# Substitutions in a minibinder against a Meloidogyne phosphatase

A loop phenylalanine, surrounded by binder helices, was the most distinctive residue of this site on a protein-serine/threonine phosphatase from the root-knot nematode Meloidogyne. The binder was a three-helix protein of 63 residues. All structures and binding effects here were computed, not measured, and may be mistaken.

Target sequence: MPDLNDLRRVRKNLKRTKITVKKEDGGIHQEQLNENGEFEIIFEDDGSDKKEYIPLNKNKKEQHWYGMVIDFKPDLQIACVSENVYLSSQAVAQDLELLLTNKITHIINVATGVQCLFPENIIYLALTALDVPTENLKRHFDKAVKFIYNAVENGGKVLIHCNAGVSRSTTIVIAYLMNYKHLTVNKALEHVRSQRPIARPNDGFMCQLKEYEGELGLNSVDNQ

Starting binder: MIEELKEEVRRLARIAPYKAKDLEAFEKSKNDFLYEYWKAKPEEKEEVLREGIAIFKELLGEQ

Predicted complex (target, then binder):
């Protein structure tokens, strides 16, 4: 069991989470849990052509947390994001028949609390990470991208997943595309989203990818 | 009835980052719940939802 000091540290790092909601009309708003335990709107972009800054709270310190999303219908998309490299939700990773039919040989499991279910059939790399902006996912980038490269070079097919296949696993895929395909963060994200439109690393992971981009010497001004 | 239970699950997941004493334990419980829910026969899904809600409320210290 975690001790009391560890729990207090975790709770301090889990300050109020802003939740981004995309409406059907293309509008976007953010919600935050208030002191009464109810969500309230703290920012709204109405999607109009007129782009005016609307300050919500000029004294408020930014908290970049996202609430957990529940998906009651399993997402069975297996998105091919590079040759022999695939991105999915946990639902695909938990379906042995689907894994074998698609000839998946390796899995990177980025989720916390999801078991690596099929060790007799699949070679796993488990990376324990929460989907919160303060999580240091970058510490795993070099190990993860090497795992993918080696598997593909040896004729394998690699599935990278987290819970929803949106943030953590996408971040790992982007790190791979940056390192071994020499894409900038923006080009890699654009490519991944063309195959899986809901892919979106959280803001902290995006910052970590930008740091990695600099470490790799990639030039983000190649958009000519 | 089942849609009301789904909404309660969604509510509990949204507040978990603010209220969970052990967020890793909550996320593990959420993942186990989803796996059981997806596997469950249609007639079993309501009971899976009720069991999940009870566990989530306990982990969040909610009645």
């Amino acid at each position: 069991m975690p001790d009391l000091n560890d729990l207090r540290r975790v709770r301090k790092n889990l300050k109020r989470t802003k939740i981004t909601v995309k409406k059907e009309d293309g509008g976007i708003h953010q919600e935050q849990l208030n002191e009464n335990g109810e969500f309230e709107i703290i920012f709204e972009d109405d999607g109009s052509d007129k782009k005016e800054y609307i300050p919500l709270n000029k004294n408020k310190k930014e908290q970049h947390w996202y609430g957990m999303v529940i998906d009651f219908k399993p997402d069975l998309q297996i998105a091919c994001v590079s040759e022999n490299v695939y991105l999915s939700s946990q639902a695909v990773a938990q379906d042995l028949e689907l894994l074998l039919t698609n000839k998946i040989t390796h899995i990177i499991n980025v989720a916390t609390g999801v078991q690596c279910l099929f060790p007799e059939n699949i070679i796993y790399l488990a990376l324990t990470a929460l989907d919160v902006p303060t999580e240091n996912l970058k510490r795993h980038f070099d190990k993860a991208v090497k795992f993918i490269y080696n598997a593909v070079e040896n004729g394998g097919k690699v599935l990278i997943h987290c819970n929803a296949g949106v943030s953590r696993s996408t971040t790992i895929v982007i790190a791979y595309l940056m390192n071994y395909k020499h894409l900038t963060v923006n080009k890699a994200l654009e490519h991944v989203r063309s195959q899986r439109p809901i892919a979106r690393p959280n803001d902290g992971f995006m910052c970590q990818l930008k740091e990695y981009e600099g470490e790799l010497g990639l030039n983000s001004v190649d958009n000519q | 009835m089942i849609e009301e239970l789904k909404e309660e699950v969604r509510r509990l997941a949204r507040i978990a980052p603010y209220k969970a004493k052990d967020l890793e334990a909550f996320e593990k419980s959420k993942n186990d719940f989803l796996y059981e829910y997806w596997k469950a026969k249609p007639e079993e899904k309501e009971e899976v939802l009720r069991e999940g809600i009870a566990i989530f409320k306990e982990l969040l210290g909610e009645q």

Each mutant was made from the parent sequence, meaning the best binder up to that point. Substitutions always refer to the binder.

1. F33K+Y37R replaced two aromatic residues of helix 2 that rested against that phenylalanine, target Phe72. Introduced into the parent sequence, the pair produced a large predicted loss in binding. The mutant could not be placed reliably on the target. Positively charged side chains were probably poor partners for the nonpolar ring, though neither substitution was tested alone.

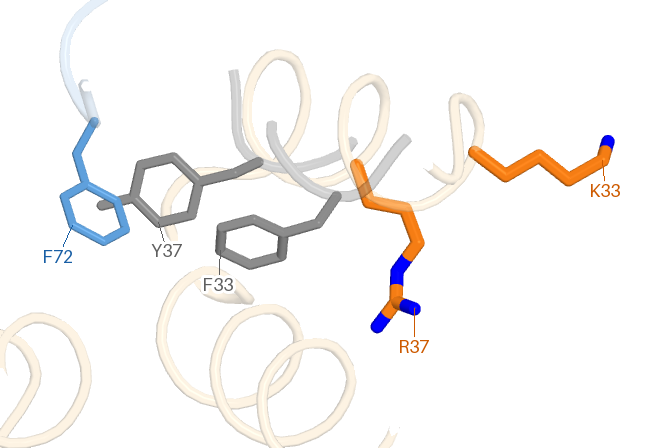
F33K+Y37R laid onto the parent's pose near target Phe72, with old side chains gray, new ones orange and the target residue blue. The close-ups each come from a single predicted structure, whose polar contacts are dashed; the text goes by what most predictions agree on, which may be fewer bonds.

2. S29A+D32Q+L34I changed Ser29 and Asp32, which had no stable contacts, and Leu34, which grazed target Ile70 and Asp71. When these substitutions were introduced, predicted binding improved, and the mutant became the parent sequence. In a shifted pose, binder Ile34 packed against target Ile70, Asp71 and Phe72, while binder Ala29 and Gln32 brushed target Val10. Isoleucine, which branches closer to the backbone than leucine, may have fitted the loop better, but its share of the gain was not isolated.

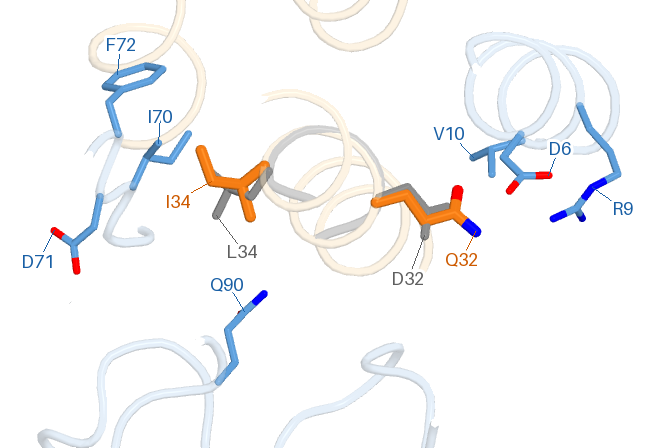
L34I and D32Q, with target residues including Val10, Ile70, Asp71 and Phe72.

3. N31D+W38R altered helix 2. Binder Asn31 touched target Val114 and hydrogen-bonded to target Asn163. Binder Trp38 lay against target Pro74, Gln90 and Ala91 and hydrogen-bonded to the target backbone at Asp71 and Phe72. Relative to the parent sequence, the pair was predicted to be highly detrimental. No dependable pose emerged, perhaps because charges were costly to bury where neutral groups had packed and bonded.

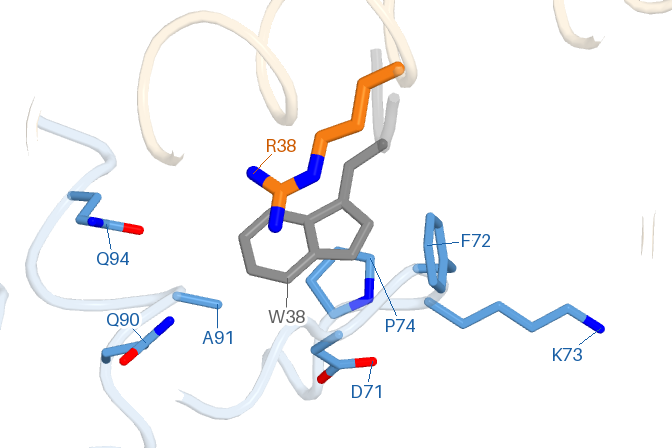
W38R among target residues including Asp71, Phe72, Pro74, Gln90 and Ala91.

4. D22N+K30F+N31D combined the same Asn31 substitution with changes to Asp22, a loop residue skimming target Lys15 and Thr17, and Lys30, which lay on target Met68 and Ile70. The set produced a large loss in modelled binding. Again the binder had no reliable placement. The recurrence cast suspicion on aspartate at position 31, whose side chain cannot donate hydrogen bonds as asparagine's does, although a bulky Phe30 could also have interfered.

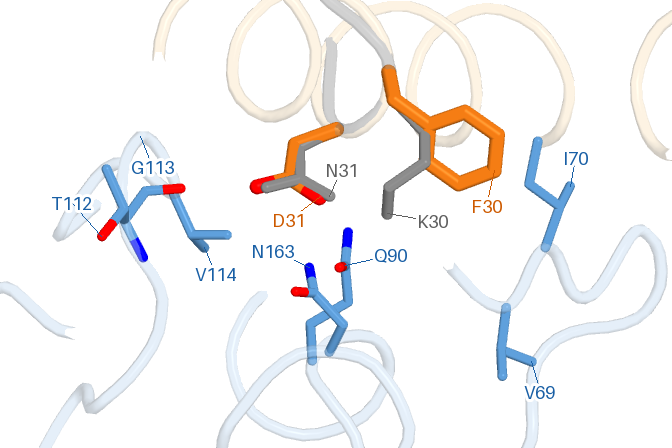
N31D and K30F laid onto the parent's pose near target Ile70, Val114 and Asn163.

5. K21T+E44I replaced loop residue Lys21, lightly touching target Thr17 and Lys18, and Glu44 of helix 3, which met target Pro2. With these substitutions, predicted binding was essentially unchanged, and the parent sequence was kept. Neither new residue held a contact, and the pose shifted, trading interactions elsewhere. The original contacts probably contributed little.

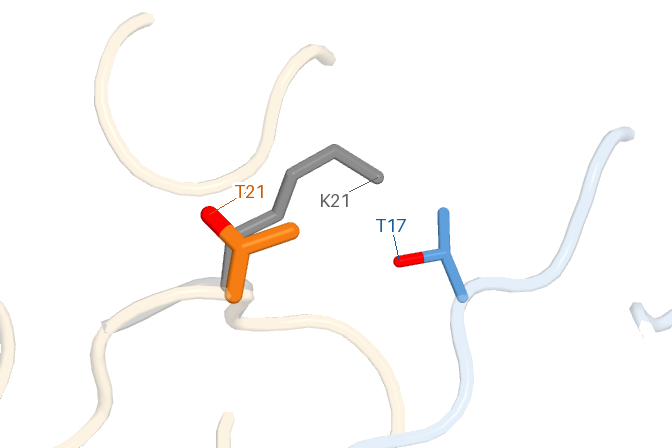
K21T beside target Thr17.

6. E36Q+A40Q changed Glu36, which touched target Leu7 near the like-charged target Asp6, and Ala40, a loop residue without a steady partner. The pair was predicted to be neutral and was not retained. Neither glutamine engaged the target, and the salt bridge from binder Glu27 to target Arg168 disappeared. Any relief of charge repulsion may have been small or offset.

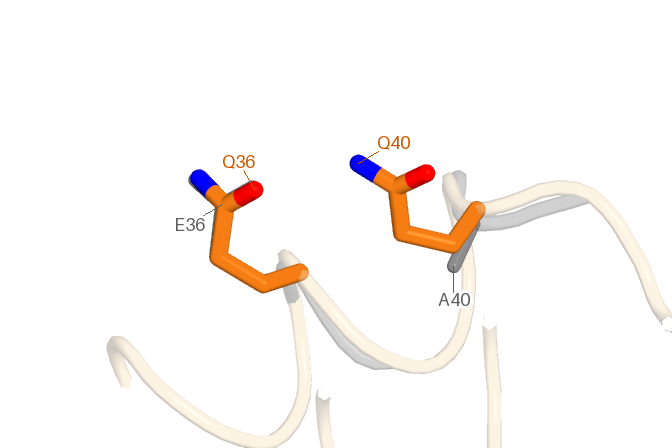
E36Q+A40Q, with no target residue close enough to draw.

7. W38R+K39N replaced Trp38, seated against target Pro74, Gln90 and Ala91, and its neighbor Lys39, which had no lasting contact. Together they produced a large predicted loss in binding. No trustworthy pose remained. Because binder Asn31 was intact this time, the result pointed more directly to the tryptophan, whose broad ring offers both packing and a hydrogen-bond donor.

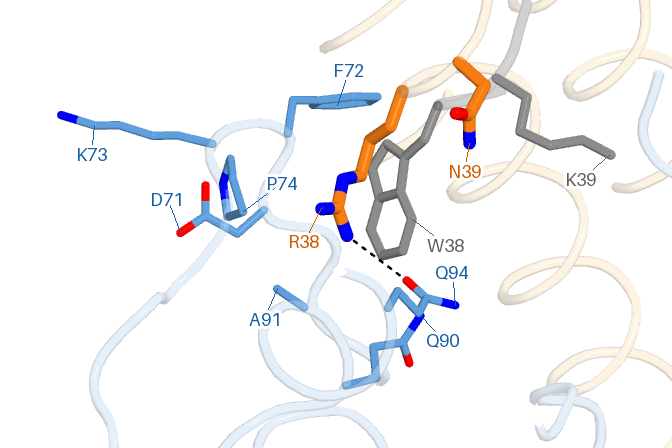
W38R+K39N, with target residues including Asp71, Phe72, Pro74 and Gln90.

8. R10F+I34T changed Arg10 of helix 1, lying on target Phe72, and Ile34, covering target Ile70 through Phe72. When the pair was introduced, computed binding weakened greatly. Binder Phe10 still met target Phe72, but binder Thr34 made only glancing contacts, and binder Trp38 lost its bond to the backbone of target Phe72. Smaller, more polar threonine plausibly left this patch underfilled, though R10F may have contributed.

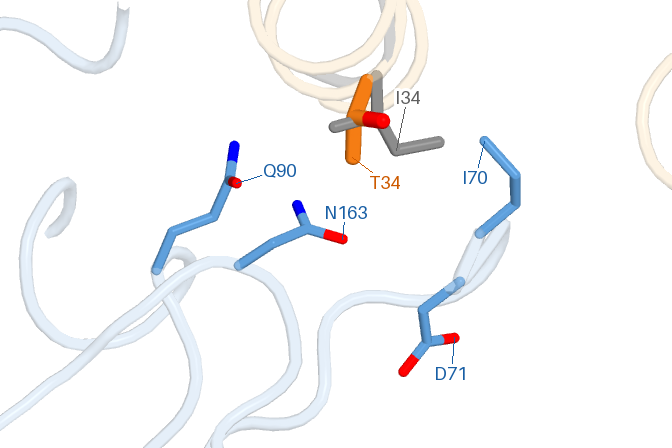
I34T near target Ile70, Asp71, Gln90 and Asn163.

9. K28L+E44D replaced Lys28, against target Gly113, and Glu44, against target Pro2. Relative to the parent sequence, the mutant was predicted to be neutral and was set aside. In the shifted pose, binder Leu28 kept the glycine contact while binder Asp44 had no steady partner. Position 28 apparently did not need a charge to pack there.

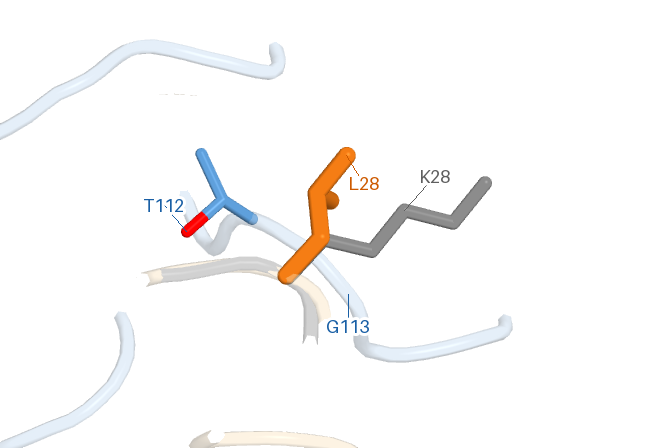
K28L beside target Thr112 and Gly113.

10. K21E+E51W+I55N changed Lys21, grazing target Thr17 and Lys18, and helix 3 residues Glu51 and Ile55, touching target Leu7 and Arg11 respectively. The set produced no net change in predicted binding and was not carried forward. The pose moved, binder Glu21 brushed target Arg11, and both helix 3 contacts lapsed. The target's N-terminal segment seemed to offer little grip.

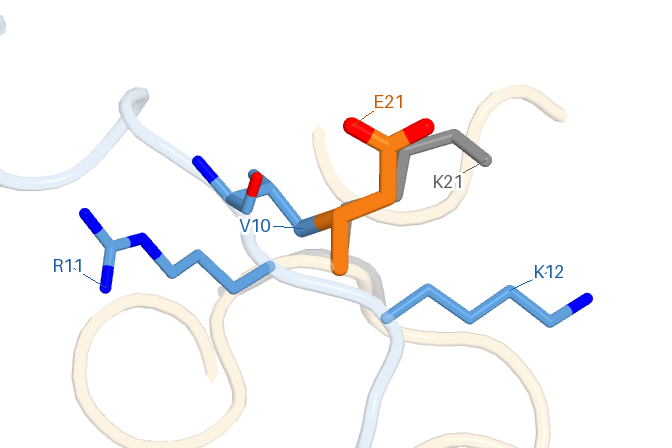
K21E near target Val10, Arg11 and Lys12.

11. K19A+E47R replaced Lys19 of helix 1, on target Leu33, and Glu47 of helix 3, on target Leu4. When they were introduced, modelled binding stayed about the same, so the parent sequence stood. Both contacts vanished as the pose shifted, suggesting that these too were dispensable.

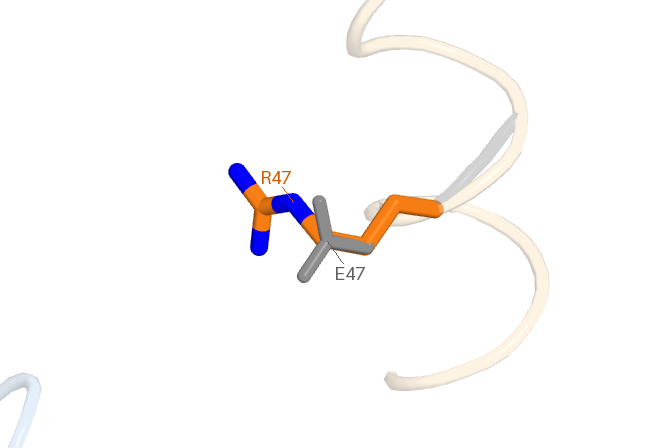
E47R, with no target residue near enough to show.

12. P17V+E27K changed Pro17 of helix 1, on target Gly67, and Glu27, which touched target Met68 and Thr112 and paired with target Arg168. The combination was predicted to be detrimental. In an altered pose, binder Val17 reached target Trp65 and Met68, while binder Lys27 retained only target Met68. The salt bridge had vanished harmlessly in mutant 6, so placing a positive charge near arginine may have mattered more than breaking the pair. Removing the proline could also have hurt.

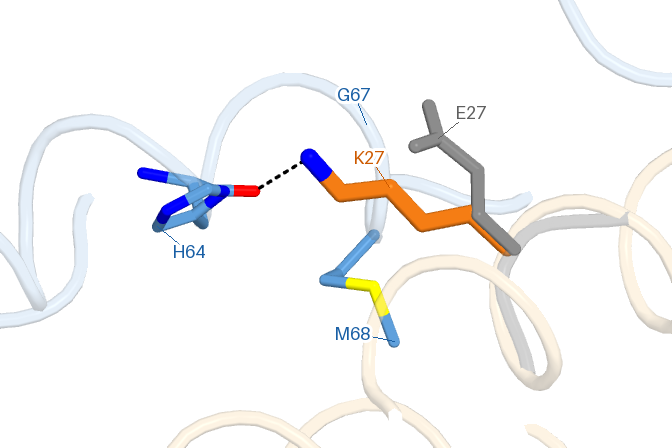
E27K with target His64, Gly67 and Met68.

13. K6Q+A13V altered helix 1, where Lys6 touched target Phe72 and Ala13 lay on target Met68 and Ile70, sharing a backbone hydrogen bond with the methionine. The pair produced a predicted gain in binding and entered the parent sequence. As the pose adjusted, binder Gln6 kept its contact, and binder Val13 spanned target Met68, Val69 and Ile70 without the backbone bond. Binder Phe33 also reached target Ile70. Added nonpolar packing was a plausible cause, although valine was not tested alone.

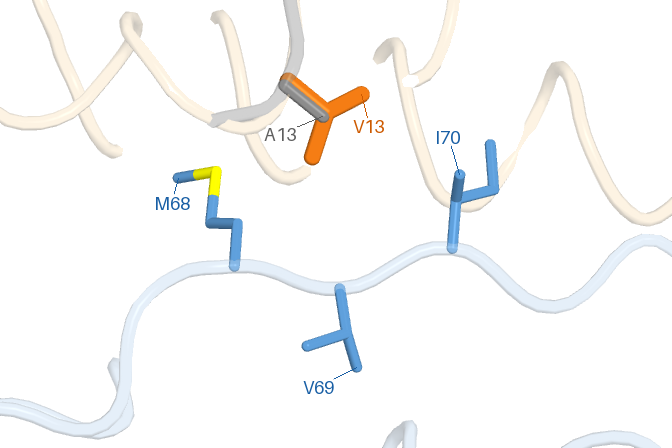
A13V against target Met68, Val69 and Ile70.

14. Y18E+I34Q replaced Tyr18 of helix 1, then without a stable contact, and Ile34, on target Ile70 and Phe72. With both introduced, predicted binding weakened. The pose shifted and gained some contacts elsewhere, but binder Gln34 held only target Ile70, and binder Trp38 again lost its bond to the backbone of target Phe72. As with threonine, a polar residue at position 34 seemed to support this region less well.

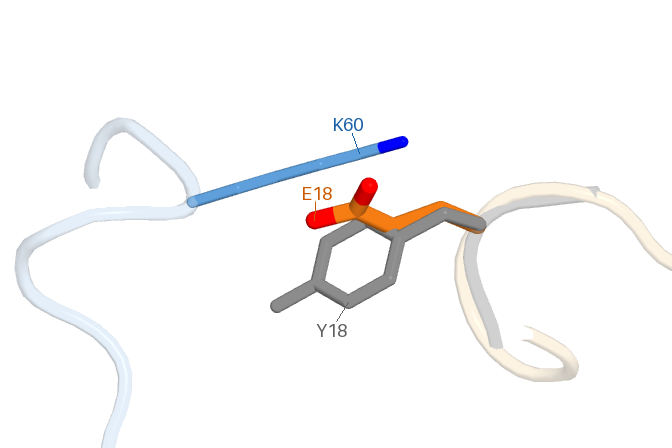
Y18E near target Lys60.

15. D22N+K30A changed Asp22, now lacking a steady partner, and Lys30, which lay on target Met68 and Ile70 and bonded to the backbone of target Val69. The pair was predicted to be beneficial and was carried forward. Binder Asn22 remained unengaged and binder Ala30 only skimmed the target. In the new pose, binder Ile34 regained target Asp71 while other packing was lost. The contacts did not explain the gain.

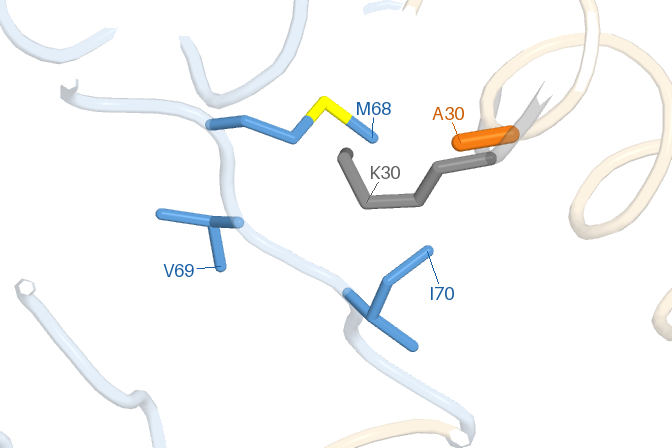
K30A beside target Met68, Val69 and Ile70.

16. K21Y+N31L+Y35S replaced Lys21, now unengaged, along with Asn31 and Tyr35. The asparagine hydrogen-bonded with target Gln90, Thr112 and Asn163, and the tyrosine rested on target Gln94 and Leu117. The set produced a large predicted loss in binding. No credible pose was found. Leucine has no side-chain hydrogen bonds to offer, so this result, like those with aspartate, suggested a need for the amide, although losing the tyrosine ring may have added to the cost.

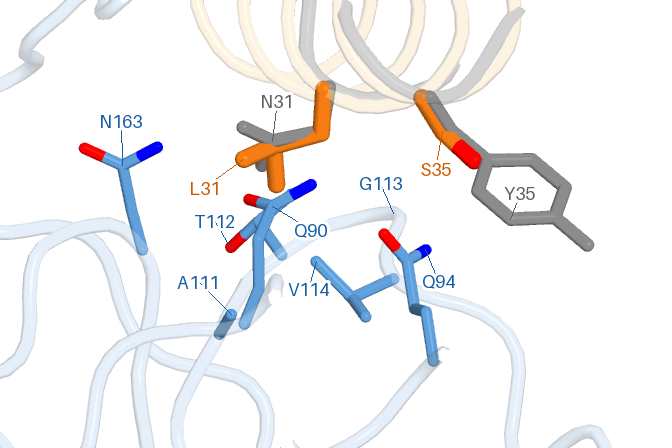
N31L and Y35S laid onto the parent's pose near target Gln90, Gln94, Thr112 and Asn163.

17. Y18H+E27M changed Tyr18, now on target Phe39, and Glu27, which hydrogen-bonded to target Tyr66 and paired with target Arg168. When the pair was introduced, predicted binding fell sharply. In a shifted pose, binder Met27 preserved packing against target Tyr66, Met68, Thr112 and Leu130 but neither polar interaction, and binder His18 had no steady contact. Together with E27K, this suggested that position 27 favored a carboxylate, though neither substitution was isolated.

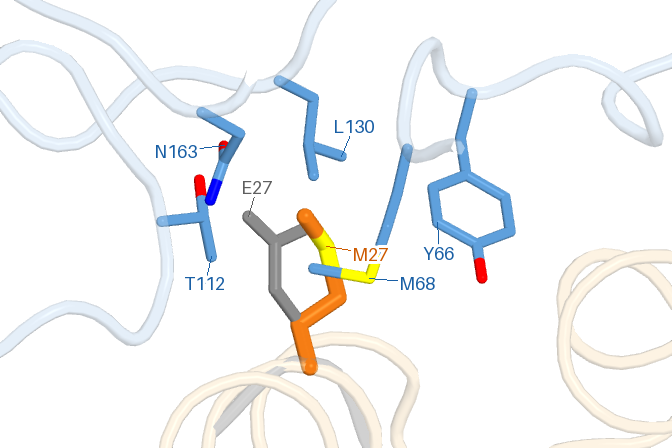
E27M among target Tyr66, Met68, Thr112, Leu130 and Asn163.

The best design was mutant 15, which carried K6Q+A13V+D22N+S29A+K30A+D32Q+L34I. It was predicted to bind far better than the starting binder, with a confidently modelled interface.

Final binder: MIEELQEEVRRLVRIAPYKAKNLEAFEKAANQFIYEYWKAKPEEKEEVLREGIAIFKELLGEQ

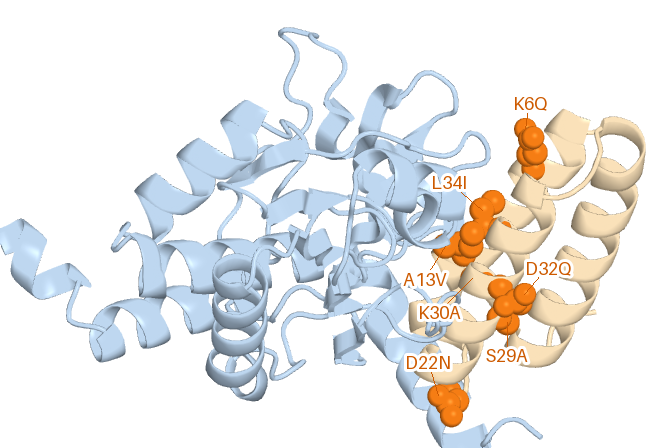
The final complex, with the target pale blue, the binder pale orange and side chains that differ from the start as orange spheres.

The predictions favored nonpolar cover for the target loop around Ile70 and Phe72, supplied by binder Val9, Val13, Ile34 and Leu49 and the aromatic Phe33 and Tyr37. Helix 2 carried most of the interface. Its preferred residues included tryptophan at 38 for packing and backbone bonding, asparagine at 31 for hydrogen bonds to target Thr112 and Asn163, and glutamate at 27 facing target Tyr66 and Arg168. A small residue sufficed at binder position 30, while positions 19, 21, 44, 47, 51 and 55 tolerated change without predicted benefit.

Since substitutions came in groups, these preferences remained inferences. The predictions disfavored mutants with positive charge at binder positions 27, 33, 37 or 38, polar residues at 34, or side chains at 27 and 31 that kept roughly the original size but gave up its hydrogen-bonding pattern.